Mutating an antibody Fv against a bacterial anti-sigma factor antagonist

Our target was a bacterial anti-sigma factor antagonist, with this sequence: MQSLRRALGLPSVVGCRSVSLDVQTRQTEAGVTVVVPSGRLDVAGAPALKEAIGDAVKNGPPRLVIDLEGVSFVDSTGLGSVIAALKLVRGSRGDLRLAAPNQQVRVVLELTTLDRVFAYYPTVEDALTDF

We began with this antibody Fv: VH: EVKLEESGGGLVQPGGSMKLSCATSGFTFSDYSMDWVRQSPEKGLEWVAEIENKLLDYATYYAESVKGRFTISRDDSKRRVYLQMNTLRAEDTGIYYCTGRFNSPDPLEYWGQGTLVTVSA VL: DVVMTQTPLSLPVSLGNQASISCRSSQSLYSGPGMYRLHWYLQKPGQSPKLLIYKASNRFSGVPDRFSGSGSGTDFTLKISRVEAEDLGVYFCSQSRNYRVTFGSGTKLEIK

Predicted starting complex, target first:
């Protein structure tokens, strides 16, 4: 970790538990929301993703890209959260695209046949094309 | 051999109701989304409704022209899909096809032979 | 909704000749590198529509190789290299990009 701990003799300080998934969002000029999770998409990370997707659909057009480049691992609970996101966006008459999955994520999508359910793309730029 | 057989069509007065059924065999029904598509001389082919499989919690979608009047449903144990049509209008007249696709963005892979629905006074 | 425009609406052809049918969408059907959610169906006389070509260029099972699809973006073409009597009927293009299906008005392929 950071060798910074030492700031004040406080216990390394962050008084909250570490999250297995960090989620950031940005919006393009065309109104597409790009959701950027980093870390593990599992039982611990799924709530953070669900919250970000819900906020994006509530606060903007339901055109979402999930940028998976920073997702190192996904399990069945994590997939469930992505499926729930798809349902929410489709229910709002929108669409959800996945971008930049690593090899582990691609294998999981293929083994579960979810590679036929999701539109996924090599890069975020590809996912934004004509969106 | 994949087989889809629609039934339940016929003549009905405006404002009436009718329930279509589609019996399926020859494919893994529980993996497929199911749709109804209708055909008329005036409008050609028109998608009517979709019901997704269990993975997507049997989510349903409807064309605007039928929303609130039609209900799609399925019974995976019987490998059947249904279309309940209420408050029928003359413009609902057409041949109704049961169709299947692996999921929503896939092509309509399987088609039945259709059942005729005529809405006329 | 995505509007699908087919041309021509009627296509008379001599048997053995090539036929070419055009389909244009009101929005791009791009769904990934090399993937367009544009499909072709054939409705033979007295029958229901049947899937012929999916994702712009892939022949469905049992479809003869004289059928080929091409195109990208918003402009797509179906070609039949040597028309046979069994190919006569109405051809429909369709899109599934936005999960809601829409169809073209159809092209009737008939004997010249």
């Amino acid at each position: 970790m950071q060798s910074l701990r030492r700031a004040l003799g406080l216990p390394s300080v962050v008084g909250c538990r570490s999250v297995s998934l960090d989620v950031q969002t940005r919006q393009t000029e065309a109104g597409v929301t790009v959701v950027v999770p980093s870390g593990r998409l599992d039982v611990a990370g799924a709530p953070a993703l669900k919250e970000a997707i819900g906020d994006a659909v509530k606060n903007g057009p339901p055109r979402l890209v999930i940028d998976l480049e920073g997702v190192s691992f996904v399990d069945s609970t994590g997939l469930g959260s992505v499926i729930a996101a798809l349902k929410l966006v489709r229910g709002s008459r929108g669409d959800l695209r996945l971008a930049a999955p690593n090899q582990q994520v691609r294998v999981v999508l293929e083994l579960t046949t979810l590679d036929r359910v999701f539109a996924y793309y090599p890069t975020v730029e590809d996912a934004l094309t004509d969106f | 051999e994949v087989k889809l057989e629609e039934s339940g069509g016929g003549l009905v007065q405006p404002g009436g109701s009718m329930k279509l059924s589609c019996a399926t065999s020859g494919f893994t029904f529980s993996d497929y989304s199911m749709d109804w598509v209708r055909q008329s001389p005036e409008k050609g082919l028109e998608w009517v409704a979709e019901i997704e499989n269990k993975l997507l919690d049997y989510a349903t979608y409807y064309a605007e022209s039928v929303k609130g009047r039609f209900t799609i449903s399925r019974d995976d144990s019987k490998r059947r899909v249904y279309l309940q049509m209420n408050t029928l209008r003359a413009e609902d007249t057409g041949i109704y096809y049961c169709t299947g696709r692996f999921n929503s963005p896939d092509p309509l892979e399987y088609w039945g032979q259709g059942t005729l629905v005529t809405v006329s006074a | 909704d995505v509007v699908m425009t087919q041309t021509p609406l009627s296509l008379p052809v001599s048997l053995g000749n090539q036929a070419s049918i055009s389909c244009r969408s009101s929005q791009s059907l791009y769904s990934g590198p090399g993937m367009y959610r544009l499909h072709w169906y054939l409705q033979k006389p007295g029958q229901s529509p049947k899937l012929l070509i999916y994702k712009a260029s892939n022949r469905f099972s049992g479809v003869p190789d004289r059928f080929s699809g091409s195109g990208s973006g918003t402009d797509f073409t179906l070609k039949i290299s040597r028309v046979e009597a069994e190919d006569l009927g109405v051809y429909f293009c369709s899109q599934s990009r936005n999960y809601r299906v829409t169809f073209g008005s159809g092209t009737k392929l008939e004997i010249k």

The site on the target combined helical hydrophobic residues such as L86, L114 and V117, basic ones such as K87, R90 and R116, and a strand carrying D95 and R97. Numbering runs sequentially along each chain, with no antibody scheme. All structures and binding effects here were computed, and would need experiments to confirm them. The starting design, whose position on the target was uncertain, was our first incumbent, the best design so far.

Round one tried heavy-chain N103Q with light-chain Y30E+G32D+P33A, and the predicted effect on binding was unfavorable. These mutations lengthened an amide in CDR-H3 and made CDR-L1 more acidic. Neither design docked reliably, so contacts offered no explanation.

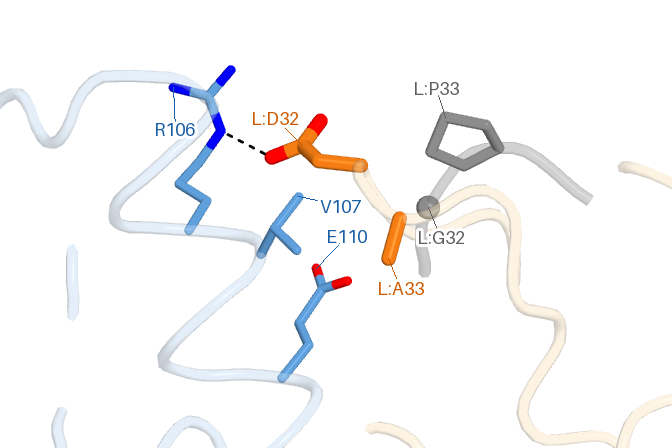
Light-chain G32D+P33A with target R106, V107 and E110, the old binder laid onto the new pose; in close-ups, old side chains are gray, new ones orange and target residues blue. Dashes in these pictures mark polar contacts in a single prediction; the text goes by what most predictions agree on, which may be fewer bonds.

With light-chain R97Q in place in round two, predicted binding was about the same as the incumbent's. The new CDR-L3 glutamine only brushed target D95 and R97, and the arginine had no dependable placement for comparison. The starting design stayed.

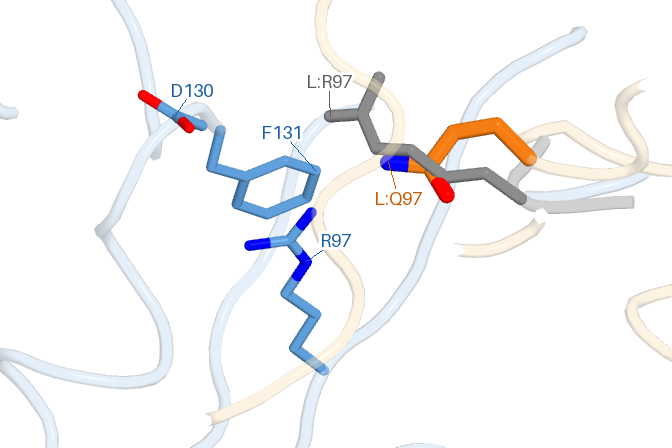
Light-chain R97Q with target R97, D130 and F131.

Once heavy-chain D106Y was introduced in round three, the modelled interaction weakened. An aromatic ring replaced an acid in CDR-H3, but without a settled pose the reason remained open.

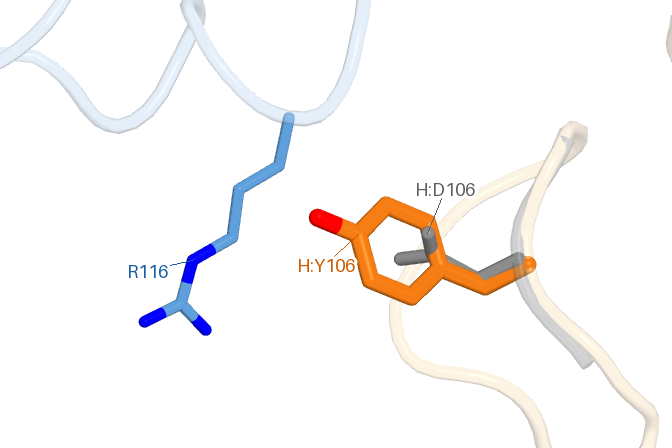
Heavy-chain D106Y with target R116.

Round four brought heavy-chain L55S+D57I+F102I with light-chain Y30K, which underperformed the incumbent in predicted binding. The mutations spanned CDR-H2, CDR-H3 and CDR-L1, and the docking was too uncertain to single out any of them.

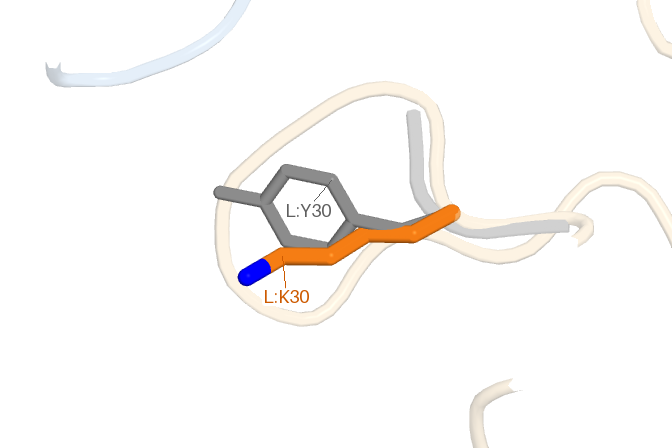
Light-chain Y30K, the old binder laid onto the new pose, with no target residue near enough to draw.

Carrying light-chain G32I in round five, the binder was expected to bind worse than the incumbent. A branched side chain restricts a loop more than glycine does, though no trustworthy contacts showed whether that mattered in CDR-L1.

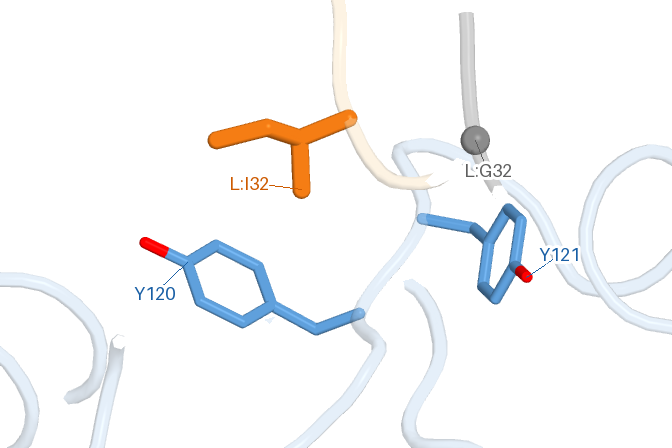
Light-chain G32I with target Y120 and Y121.

In round six, heavy-chain F102H+N103R with light-chain S31K+Y99L was computed to be unfavorable for binding. The set added positive charge to CDR-H3 and CDR-L1 and took a ring from CDR-L3. Again, no clear pose emerged.

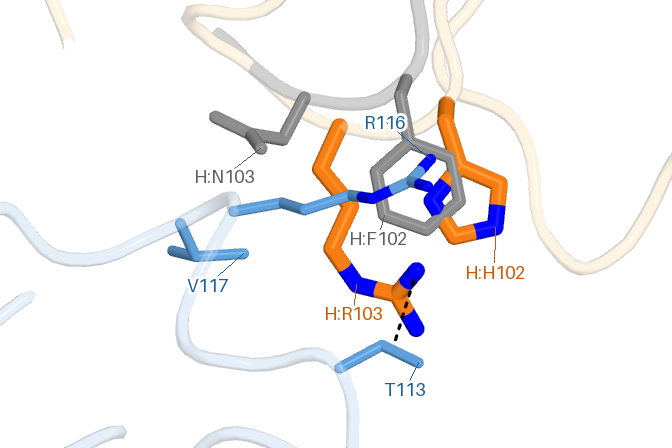
Heavy-chain F102H+N103R with target T113, R116 and V117.

With light-chain Y99R in round seven, predicted binding was weaker than the incumbent's. This traded a CDR-L3 aromatic for a flexible cation, with no reliable contacts to interpret. We still held the starting design.

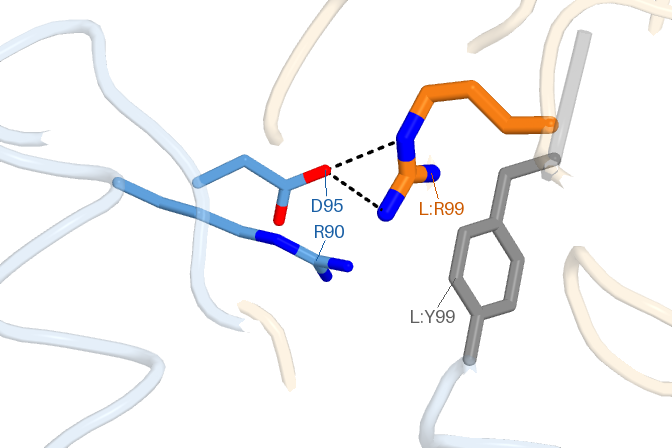
Light-chain Y99R with target R90 and D95, the old binder laid onto the new pose.

Once heavy-chain P105R and light-chain R100L were introduced in round eight, the predicted interaction strengthened. A defined pose appeared, in which the new CDR-H3 arginine formed a salt bridge with target D95 and lay against A119. The CDR-L3 leucine just grazed target R93. Reaching an acid on this largely basic surface plausibly anchored the loop, while dropping the light-chain arginine may have eased repulsion. The two were not tested apart, and both entered the new incumbent.

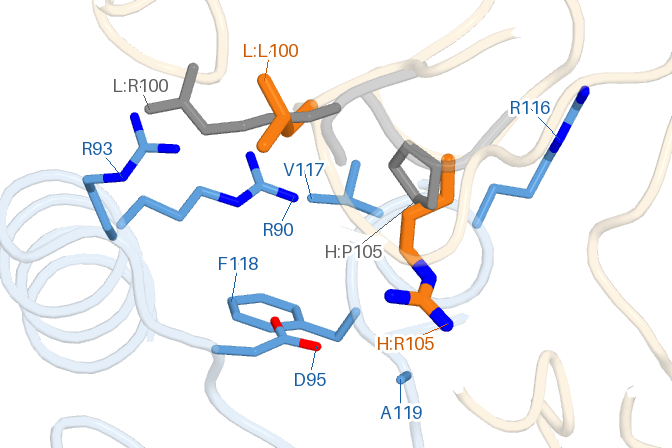
Heavy-chain P105R and light-chain R100L with target R90, R93, D95 and A119.

Round nine's light-chain Y99K fell far short of the incumbent in modelled binding. The tyrosine had rested against target R90 and hydrogen-bonded to its backbone; with lysine, the pose became uncertain. A flat ring suits an arginine neighbor, whereas another cation may be repelled, a reading consistent with Y99R.

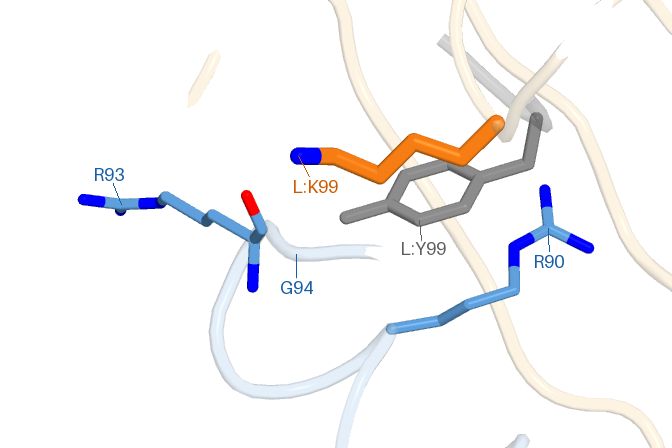
Light-chain Y99K with target R90, R93 and G94.

Carrying heavy-chain R105K and light-chain G32F+N98L+Y99T in round ten, the binder was predicted to bind far worse, and no longer docked convincingly. Light-chain G32 had only skimmed target Y121, and light-chain N98 had skimmed G94 and D95. The likelier costs were replacing the arginine that paired with target D95 and the tyrosine on R90, though neither was isolated here.

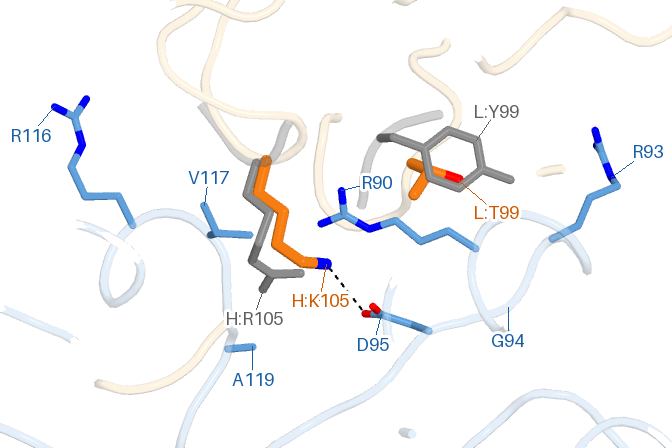
Heavy-chain R105K and light-chain Y99T with target R90, D95 and A119.

In round eleven, light-chain R97L+Y99H was strongly unfavorable for computed binding. Light-chain R97 had sat near the target's own R97, a like charge, but had also hydrogen-bonded to the backbone of target D130. Leucine removed that charge, and histidine offered target R90 a smaller ring than tyrosine. The pose grew doubtful, and either mutation could have been responsible.

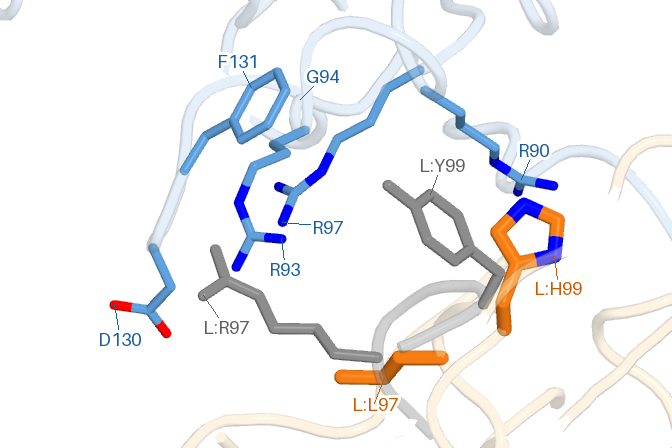
Light-chain R97L+Y99H with target R90, R97 and D130.

With heavy-chain P107Y in round twelve, predicted binding was stronger than the incumbent's. Neither proline nor tyrosine touched the target steadily, but the contacts around them shifted. Heavy-chain S104 exchanged its hydrogen bond to target R90 for a backbone-to-backbone bond with R116. Heavy-chain E50 gained a salt bridge to target R90, and heavy-chain R105 bonded to the backbone of L96. Meanwhile, heavy-chain N103 lost its bond to the target R116 backbone and its packing on V117. The benefit was presumably indirect, through a reshaped CDR-H3, and this design became the incumbent.

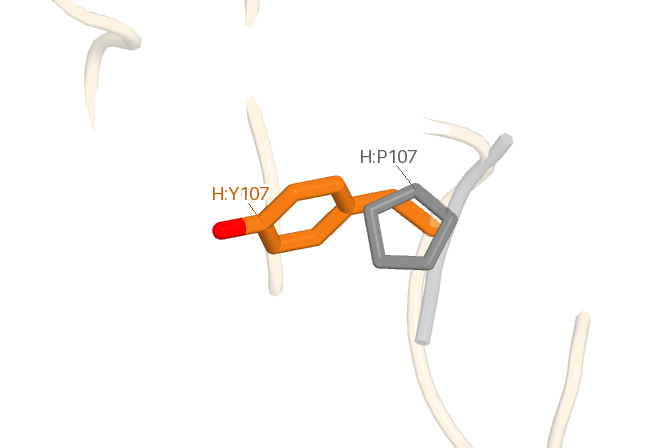
Heavy-chain P107Y, with no target residue near enough to draw.

Once heavy-chain R105K and light-chain G32P were introduced in round thirteen, the modelled interaction weakened sharply, leaving no dependable pose. The arginine had paired with target D95, bonded to the backbones of L96 and V117, and lain along V117, F118 and A119. Lysine keeps the charge but lacks the broad, flat hydrogen-bonding group, which could explain both rounds containing R105K. However, both also replaced light-chain G32, which only grazed target Y121 but may have been needed for flexibility.

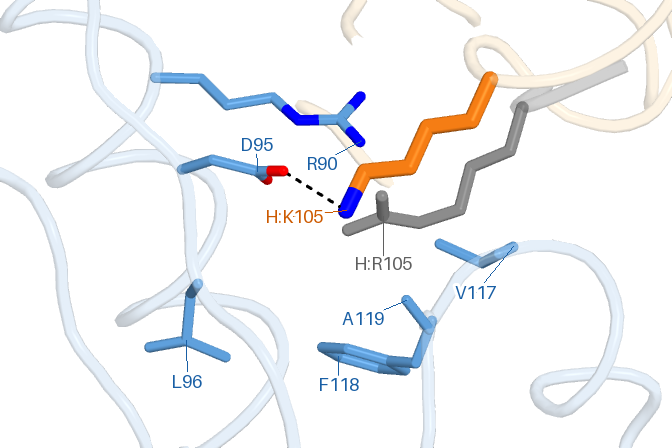
Heavy-chain R105K with target D95, L96, V117, F118 and A119.

Round fourteen's heavy-chain D31Y+F102Q badly underperformed the incumbent in predicted binding. The CDR-H1 aspartate had made only glancing contact with target R116, while the CDR-H3 phenylalanine had packed against it. Removing a nearby acid and a ring may have left that arginine poorly matched, but the mutant's uncertain placement could not confirm this.

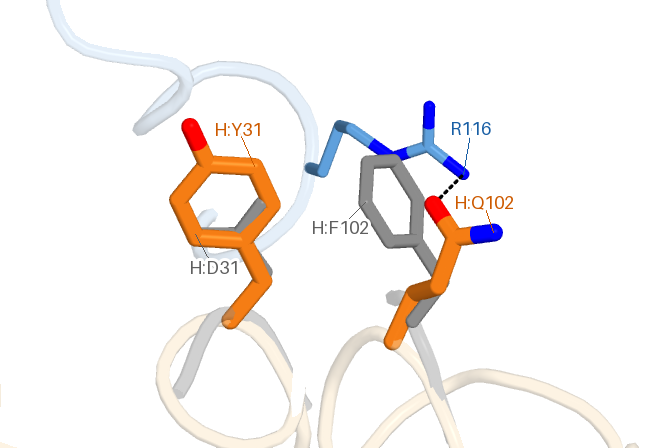
Heavy-chain D31Y+F102Q with target R116.

Carrying heavy-chain E50M+L55F+L56M+F102W in round fifteen, the binder was predicted to bind better than the incumbent. In CDR-H2, position 55 moved from target L114 to T112. Position 56 kept target L86 and V117, left I83, and picked up K87 and L114, suggesting that flexible methionine fitted this mostly hydrophobic patch. The tryptophan kept a ring against target R116, and light-chain Y30 gained packing on D130.

There were costs too. Heavy-chain M50 made no steady contact, giving up the salt bridge to target R90. Heavy-chain R105 came close to that like charge and lost its bond to L96, and light-chain Y99 lost contacts with target L86 and the V117 backbone. Better packing may have outweighed these losses, though no single mutation could be credited. The whole set was kept.

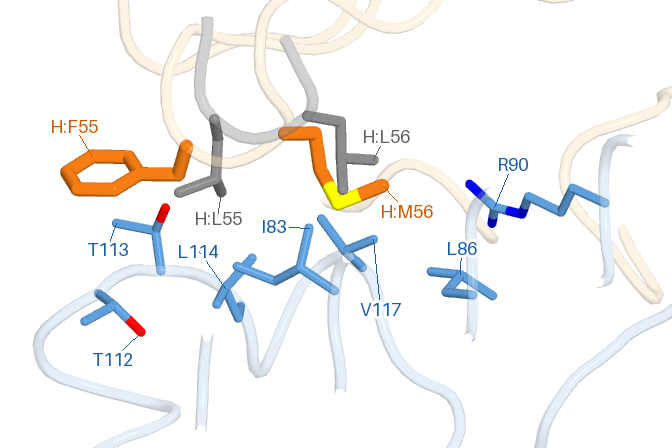
Heavy-chain L55F+L56M with target I83, L86, T112, L114 and V117.

That design was the best overall, carrying heavy-chain E50M+L55F+L56M+F102W+P105R+P107Y and light-chain R100L. Its predicted binding was far better than the start's, with moderate confidence in the interface. Its sequence was: VH: EVKLEESGGGLVQPGGSMKLSCATSGFTFSDYSMDWVRQSPEKGLEWVAMIENKFMDYATYYAESVKGRFTISRDDSKRRVYLQMNTLRAEDTGIYYCTGRWNSRDYLEYWGQGTLVTVSA VL: DVVMTQTPLSLPVSLGNQASISCRSSQSLYSGPGMYRLHWYLQKPGQSPKLLIYKASNRFSGVPDRFSGSGSGTDFTLKISRVEAEDLGVYFCSQSRNYLVTFGSGTKLEIK

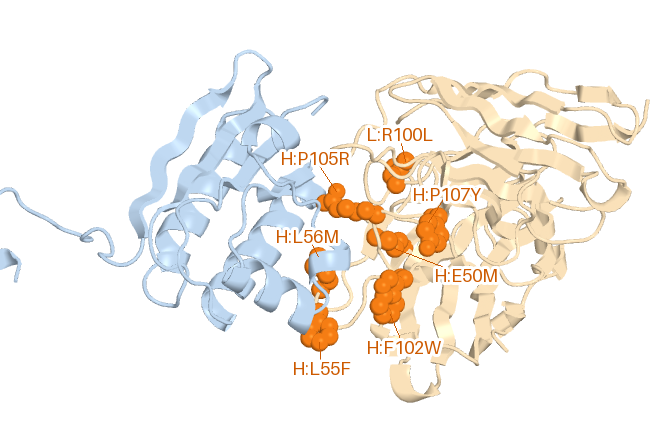
The final complex, with the target pale blue, the binder pale orange and side chains that differ from the start as orange spheres.

So what did this target want? The predictions favored arginine at heavy-chain 105 to meet target D95, an aromatic at heavy-chain 102 against R116, and tyrosine at light-chain 99 against R90. They favored hydrophobic side chains at heavy-chain 55 and 56, covering target T112, L86, L114 and V117, and tyrosine over proline at heavy-chain 107 despite its lack of steady contact.

Around that core, the model paired heavy-chain acids E52, D57 and E64 with target R90, K87 and R93, respectively, while heavy-chain S104 held the R116 backbone and light-chain S28 and Y30 hydrogen-bonded to D130 and D126. The predictions argued against replacing light-chain Y99, especially with a cation, or light-chain G32. More tentatively, since these came only in combinations, they discouraged lysine at heavy-chain 105 and giving up a large aromatic at heavy-chain 102.